# Shaping a minibinder against a fish pentraxin

The surface covered by this minibinder has two parts: an extended, largely hydrophobic strand, and a neighboring patch where nonpolar side chains mix with charged ones. Both belong to a pentraxin family member from Oryzias melastigma.

Target sequence: MTAEHWSGPSMFFFHLLKISLFLCFSGTLSMRTVTFPYQTSHSYVEIIPMMEMELGAFTLCMQVATEITGKQKSILFAYRKKDNELNVWRELNGRISLYLGDGYSDSFKVPDLGPLNSHLCLTWDSRTGATNLFMDGRRSLTKFLRKGHIIPAGGKVFLGQDPDDIEQMQSGFNADECLVGEVSDVNLWDSVLSDTLRGNVINWETANLRERGNTEIINRRV

Starting binder sequence: MIERYRDLPLAMVLRRTVREADRQLQRNPGYDVLAKLTIDISENEDGRLSTDYEIRYRLRRKQ

The predicted pose of the binder on its target:
């Protein structure tokens, strides 16, 4: 009778690596900011990703400010085909929700968004379904959403509006779902807990932004 | 000033460092802001990695 036992590497805790970075900040720090000053059914910005968005995992980060609270839900990020393949909402009750296709969603109770900038990130891993929201450097409880799913390529990315159908853009918007406020620093990675400042799927610093309607891209102090 | 974080994406920690540095630049005209970010990666008893961040900020008068 033989038994072969697999034992992994050492399980003892120990410090593996300690690195210090020294940073000097001088002068004014600014970045592009997309503004949506009015509630409309036609104003949006399209982001052109650096690659097709076939995703088995992601990290999505953005900065957002909005004064609409309690009156409507607001779209924060929309990656659409005919389904809401990767959509992030500020719900009417202030929760932040993630949709990964029609019928698949979950939400997080967090401090409501307001007119002062908040930095939020969402992570998702198809292998486990593990989903986390981070707001202003604090992590949510983990939720589990759509384990085994792959976000399909072939969609388009929008800020400010959520089209019902990317082939019928003229009739797909609802002003009661638009964003009124500002968005910046939108970055998307195809991994969880990326070690880069800018996304490899969407890099805000270089992204091609196509604006329509009553929206403006300005430089704002960070 | 000292900030500490645990098990966050590095991009988030750096972004908060930049945001805090900008706040201090606004409050302290005539100064640069120096930040020392220490990253400490360790393995706990169950084999999972943990990352601890510490950011220390200082002001330095501009020349």
């Amino acid at each position: 009778m033989t038994a072969e036992h697999w034992s992994g590497p050492s399980m003892f805790f120990f410090h593996l690596l300690k690195i210090s970075l020294f940073l000097c900040f001088s002068g004014t720090l600014s970045m592009r900011t997309v503004t949506f000053p009015y509630q409309t059914s036609h104003s949006y910005v399209e982001i052109i990703p650096m690659m097709e968005m076939e995703l088995g995992a992601f990290t999505l980060c953005m900065q957002v400010a909005t004064e609409i609270t309690g009156k409507q839900k607001s779209i924060l990020f929309a990656y659409r085909k005919k389904d809401n393949e990767l959509n992030v909402w500020r719900e009417l009750n202030g929760r932040i929700s993630l949709y990964l296709g029609d019928g698949y969603s979950d939400s997080f109770k967090v401090p409501d968004l307001g007119p002062l900038n908040s930095h939020l990130c969402l992570t998702w891993d198809s292998r486990t379904g593990a989903t986390n929201l981070f707001m202003d450097g604090r992590r949510s409880l983990t939720k589990f959403l759509r384990k085994g799913h792959i976000i399909p390529a072939g969609g388009k990315v929008f800020l400010g509006q959520d089209p019902d159908d990317i082939e019928q853009m003229q009739s797909g918007f609802n002003a009661d779902e638009c964003l009124v406020g500002e968005v910046s620093d939108v970055n998307l990675w195809d991994s969880v807990l990326s070690d880069t400042l800018r996304g490899n799927v969407i890099n805000w610093e270089t992204a091609n932004l196509r604006e329509r309607g009553n929206t403006e891209i300005i430089n704002r102090r960070v | 000033m000292i900030e500490r974080y645990r098990d966050l994406p590095l991009a988030m920690v750096l972004r908060r460092t930049v945001r805090e540095a900008d706040r201090q630049l606004q409050r302290n005209p005539g100064y640069d802001v120096l930040a020392k970010l220490t990253i400490d990666i360790s393995e706990n008893e169950d084999g999972r990695l943990s990352t601890d961040y510490e950011i220390r900020y200082r002001l330095r008068r501009k020349q």

Strand 2 of the 63-residue binder pairs with the target backbone from F14 to F25, while helix 1 lies against target residues including F25, H119 and F134. Every structure, gain, loss and tie described here is computed rather than measured. Each trial makes replacements in the incumbent, the best design so far.

## Trial 1: L34I and R60W

The prediction for L34I with R60W is that binding goes down. Binder L34, on strand 2, rests against target C24, which R60 on strand 3 only grazes. The variant cannot be placed reliably on the target, so contacts cannot explain the loss.

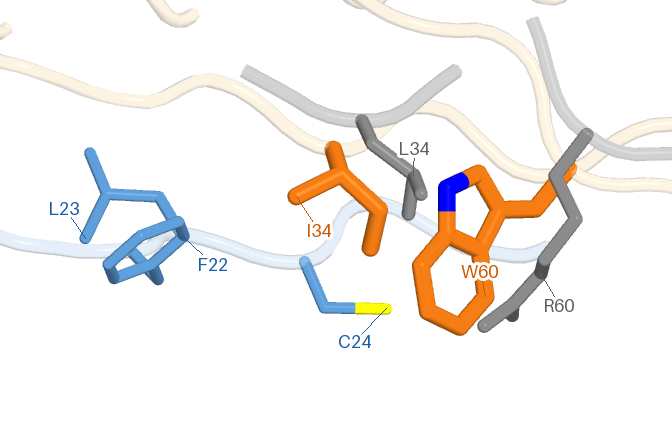
L34I and R60W near target F22, L23 and C24, with old side chains gray, new ones orange and target residues blue. Each close-up shows one of several predicted models, with close polar atoms joined by dashes; the discussion ignores those that don't recur across predictions.

## Trial 2: R15H and A21M

When R15H and A21M enter helix 1, the modelled complex is weaker. Binder R15 originally forms a salt bridge with target D185 and a hydrogen bond with Q63, while binder A21 touches target F25. Shorter, mostly neutral histidine may fail to preserve that bridge, but the new binding geometry is uncertain.

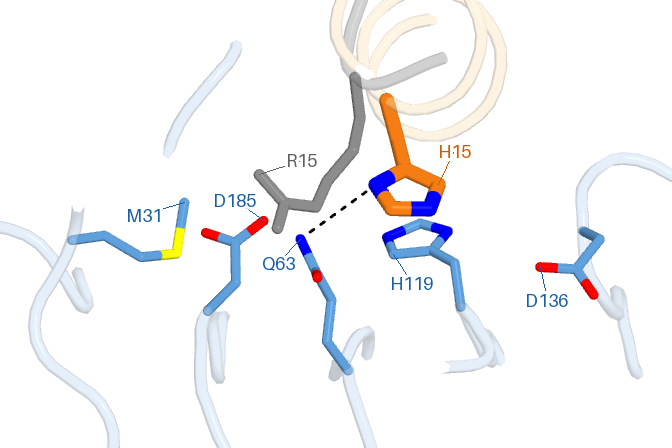
R15H among target M31, Q63, H119, D136 and D185.

## Trial 3: R16L and S42T

The binder carrying R16L and S42T far outperforms the incumbent in predicted binding. On helix 1, leucine gives up arginine's hydrogen bond to the target D136 backbone and nestles against H119 and D136. On strand 2, threonine settles against target F14 and H15, which serine only brushes. Better nonpolar contact at either site may explain the gain, and both replacements are carried forward.

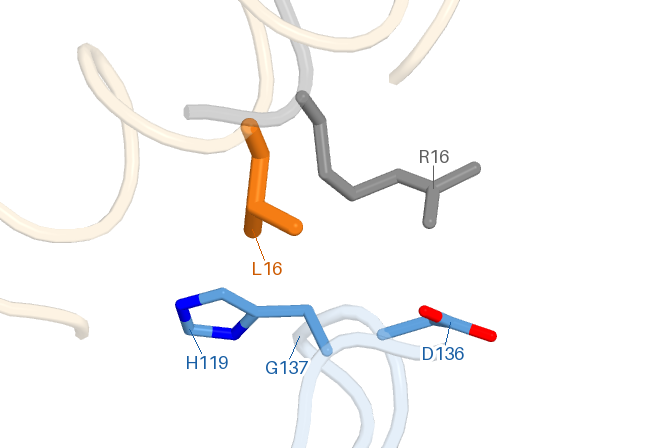
R16L beside target H119, D136 and G137.

## Trial 4: R19N and L37F

Predicted affinity decreases from the incumbent's following R19N and L37F. Helix position 19 trades a salt bridge with target D136 for a hydrogen bond to Q63. Binder F37 keeps leucine's contacts with target L21, so the lost charge pair is a plausible, though unisolated, cause.

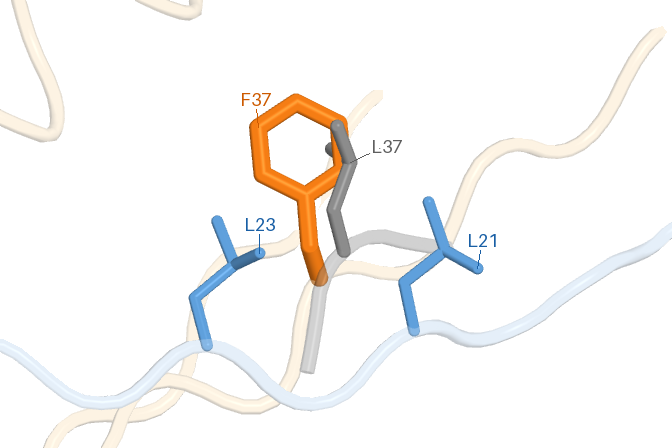
L37F beside target L21 and L23.

## Trial 5: A21L and V33F

For A21L with V33F, computed binding is sharply down. Binder position 21 still touches target F25, and position 33 still bonds to its backbone. However, binder T17 and V18 lose contact with that ring, suggesting that the added bulk disturbs the fit around it.

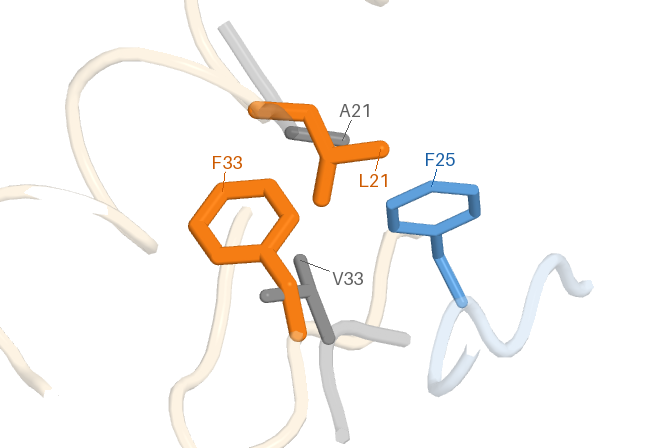
V33F and A21L around target F25.

## Trial 6: L34A and E43Q

With L34A and E43Q in strand 2, the predicted complex is weaker. Glutamine preserves glutamate's contacts with target F14 and L16. Alanine no longer reaches target C24, and binder D32 also loses touch with it, so uncovering this cysteine may be the cost.

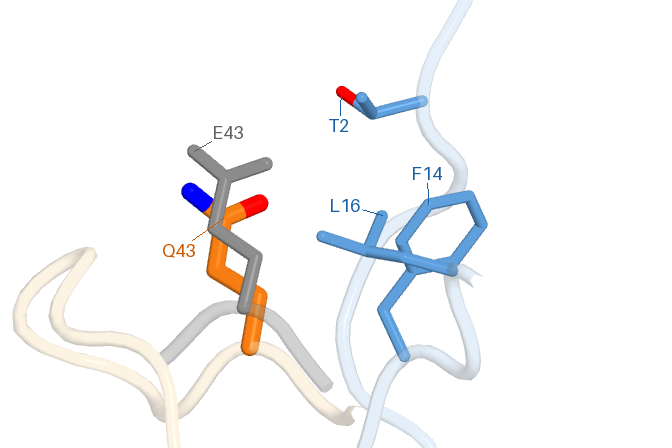
E43Q with target T2, F14 and L16.

## Trial 7: Y5F and L10R

Carrying Y5F and L10R, the binder is predicted to outperform the incumbent. Position 5, on strand 1, loses its contact with target G137. On helix 1, arginine forms a salt bridge with target D195, which leucine scarcely reaches, and nearby binder P9 and A11 regain contact with target F134 and W189, respectively. The start of the helix may be better seated. Both replacements join the incumbent.

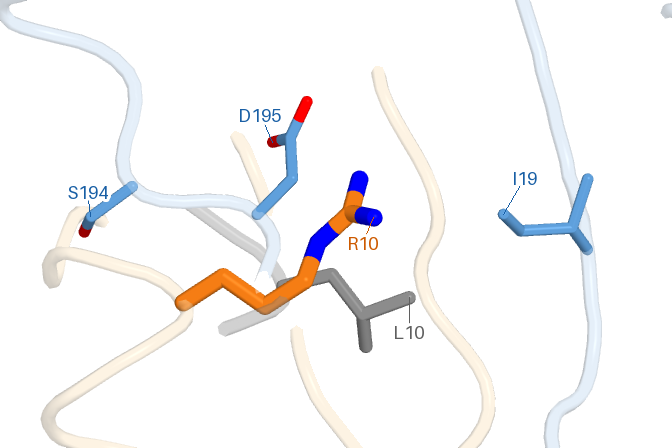
L10R with target I19, S194 and D195.

## Trial 8: F5Y and T17V

Computed affinity is roughly maintained following F5Y and T17V, and the incumbent stays. Neither ring at binder position 5 holds a steady contact, and valine meets target F25 as the similarly shaped threonine does. Binder R10 loses its bridge to target D195 without evident cost, which cautions against crediting that bridge alone for the previous gain.

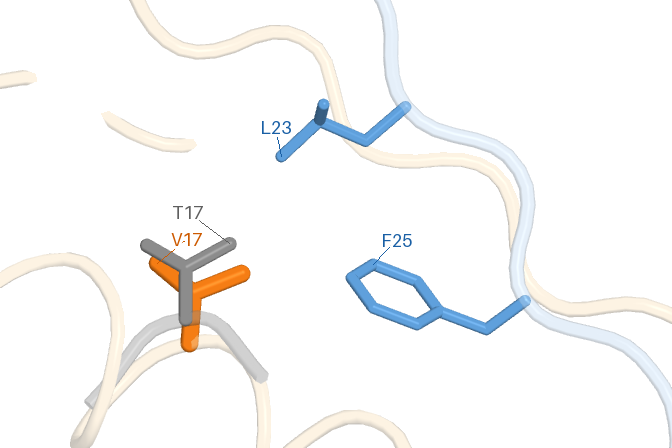
T17V near target L23 and F25.

## Trial 9: A11T and T17I

The prediction for A11T with T17I is a steep fall in binding. Helix position 11 shifts from target W189 to T196 and L197, while position 17 stays on target F25. Binder M12 also loses target H119 and L120. Threonine may be too large or polar for alanine's niche, although isoleucine could contribute.

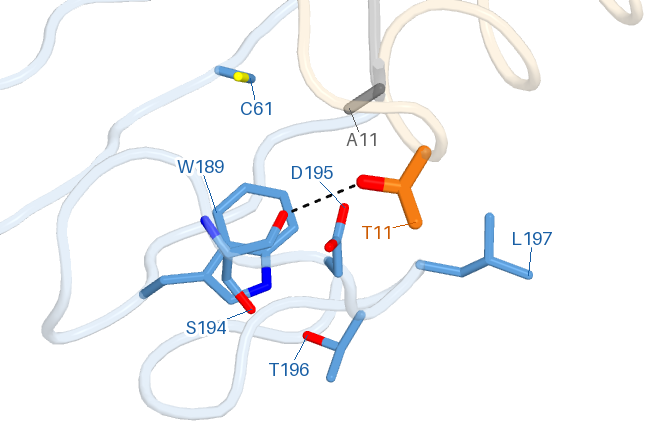
A11T among target W189, D195, T196 and L197.

## Trial 10: R19K and T42I

When R19K and T42I are introduced, the modelled complex is about as tight, and neither is kept. Lysine loses arginine's bonds to target Q63 and D136, while isoleucine contacts target F13 and H15 instead of F14 and H15. Binder R15 picks up a hydrogen bond to target Q63, perhaps compensating.

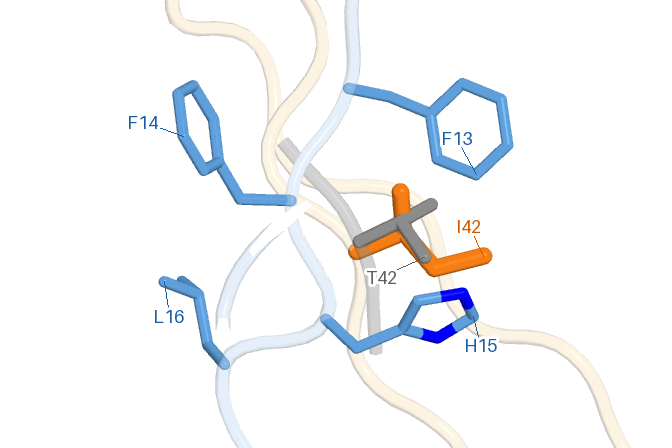
T42I along target F13, F14, H15 and L16.

## Trial 11: M12F and Q26W

The binder bearing M12F and Q26W trails the incumbent in predicted binding. Helix residue M12 fits among target H119, L120, C121, F134 and M135; phenylalanine loses L120 and M135 and gains L193. Position 26 stays against target R221. A rigid ring may suit the pocket less well than flexible methionine.

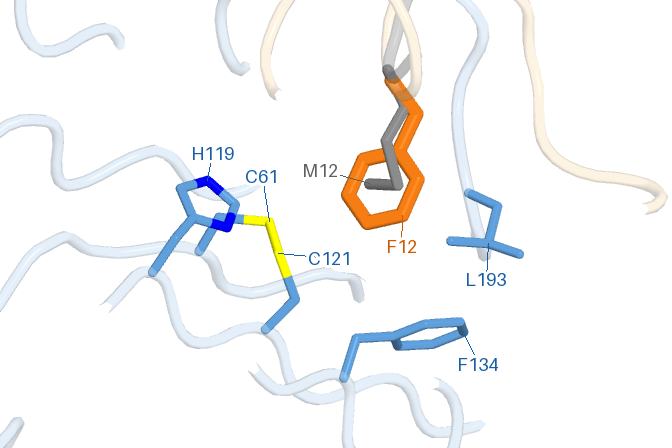
M12F among target H119, C121, F134 and L193, with the old binder laid onto the new pose.

## Trial 12: R10L and L25Q

Expected affinity decreases following R10L and L25Q. Leucine at position 10 forfeits the salt bridge to target D195. Farther along the helix, glutamine still touches target F25 and hydrogen-bonds to its backbone and to R221, but loses leucine's contacts with target S26 and L29. Such bonds may not repay the cost of stripping water from an amide.

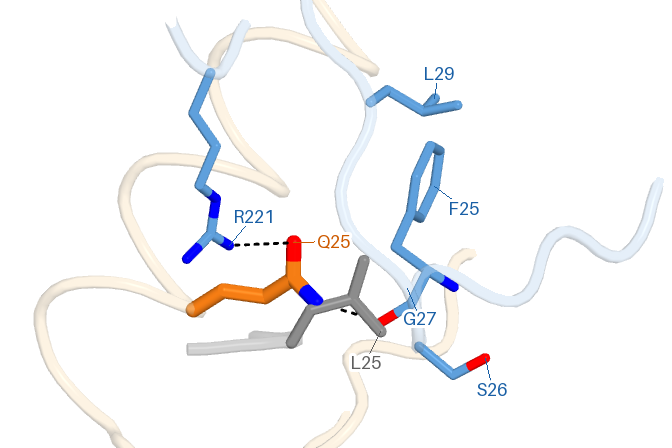
L25Q among target F25, S26, L29 and R221.

## Trial 13: L37Y and I41T

For L37Y with I41T, predicted binding is down. Both strand 2 positions keep their backbone hydrogen bonds. Tyrosine reaches target L23 as well as L21, but threonine loses isoleucine's side-chain contact with target L17. Added polarity plausibly suits this row of leucines poorly.

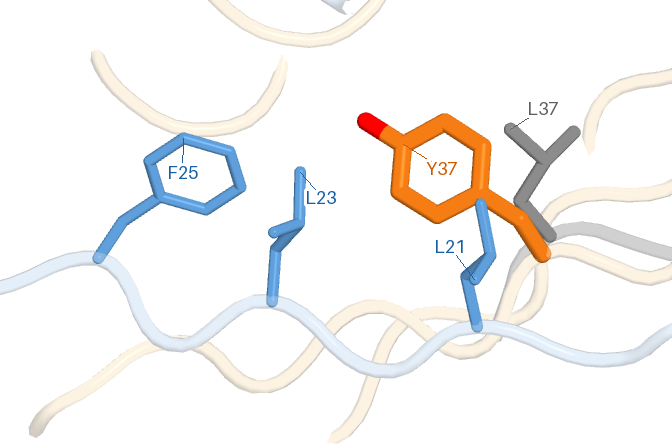
L37Y beside target L21, L23 and F25.

## Trial 14: R19H and D32L

Once R19H and D32L are introduced, the computed complex is weaker. Histidine keeps the hydrogen bond to target Q63 and adds contacts with N117, S118 and H119, but loses the D136 salt bridge. Leucine touches target S26 without aspartate's hydrogen bond. The new contacts apparently fail to offset the losses, which include binder A11 against target W189.

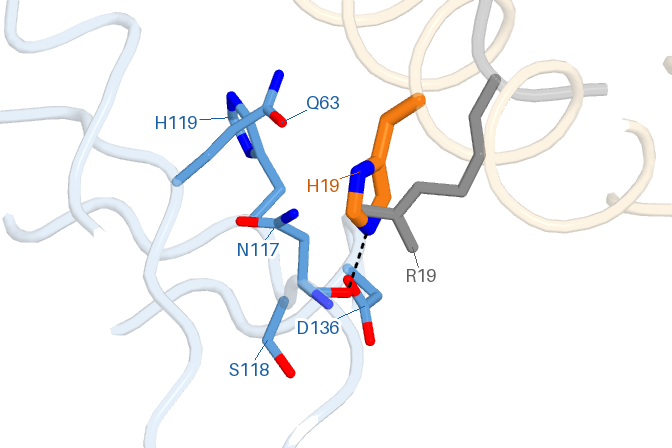
R19H among target Q63, N117, S118, H119 and D136.

## Trial 15: M12D and A35V

With M12D and A35V, the binder falls far short of the incumbent in predicted binding. Aspartate hydrogen-bonds to target H119 but abandons the rest of methionine's pocket. Valine keeps the backbone bond to target L23 and adds contact with F25. Placing a charge in a largely nonpolar site is the likelier cause.

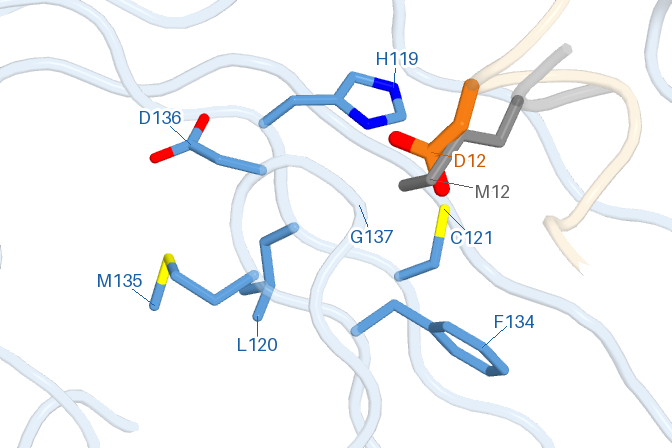
M12D among target H119, L120, C121, F134 and M135.

## Trial 16: L37V and K62N

Predicted affinity holds about level following L37V and K62N, so the incumbent remains. Valine retains the backbone bond to target L21 but loses the side-chain contact. Binder loop position 62 gives up only a glancing approach to target S26 and G27. Neither lost contact appears essential.

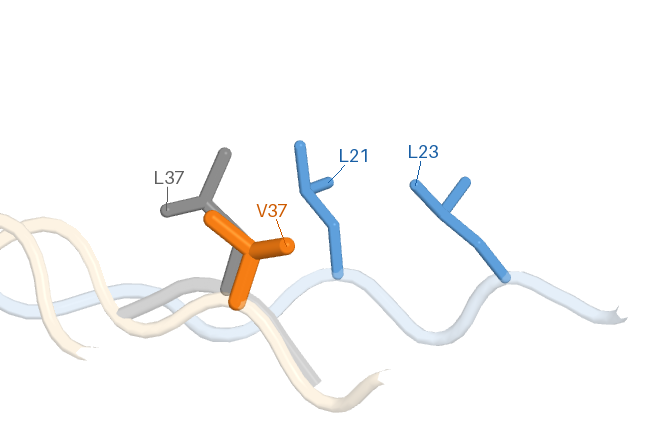
L37V beside target L21 and L23.

## Trial 17: L25T and N44V

The prediction for L25T with N44V is that binding drops. Threonine touches target G27 in place of F25, S26 and L29, while valine on strand 2 loses asparagine's contact with target F13. Either loss could account for the decline.

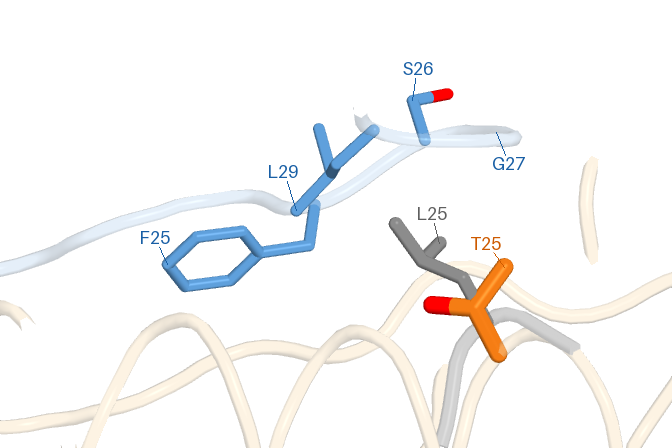
L25T near target F25, S26, G27 and L29.

## The resulting design

The best design is that of trial 7, which carries Y5F, L10R, R16L and S42T. It is predicted to bind far better than the start, with a confidently modelled interface.

Final sequence: MIERFRDLPRAMVLRLTVREADRQLQRNPGYDVLAKLTIDITENEDGRLSTDYEIRYRLRRKQ

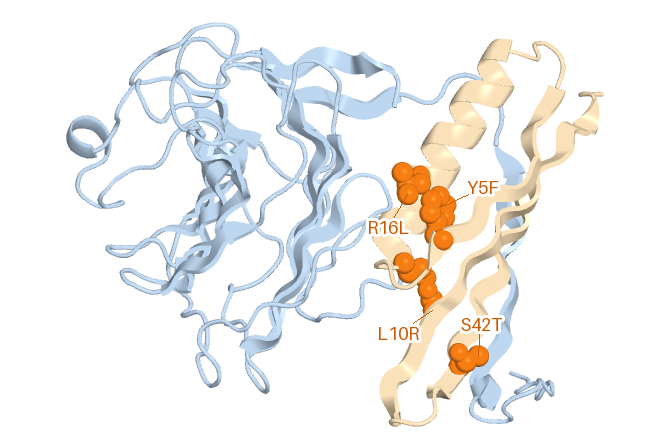
The final complex, with the target pale blue, the binder pale orange and the side chains that differ from the start as orange spheres.

## What this target wants

The predictions favor a binder strand paired along target F12 to F25, with nonpolar side chains at binder positions 34 and 41 and an aliphatic one at 37. On the helix, they favor small residues at 11 and 21, flexible methionine at 12 and leucine at 25. Binder L16 with T42, and R10 with F5, are favored as pairs. Binder R15, R19 and D22 complement target D185, D136 and R221, although lysine at 19 appears tolerable.

The models disfavor charge or a rigid ring at binder position 12, crowding around target F25, and polar replacements at hydrophobic contacts. Because the replacements come in pairs, each preference at a single position remains an inference.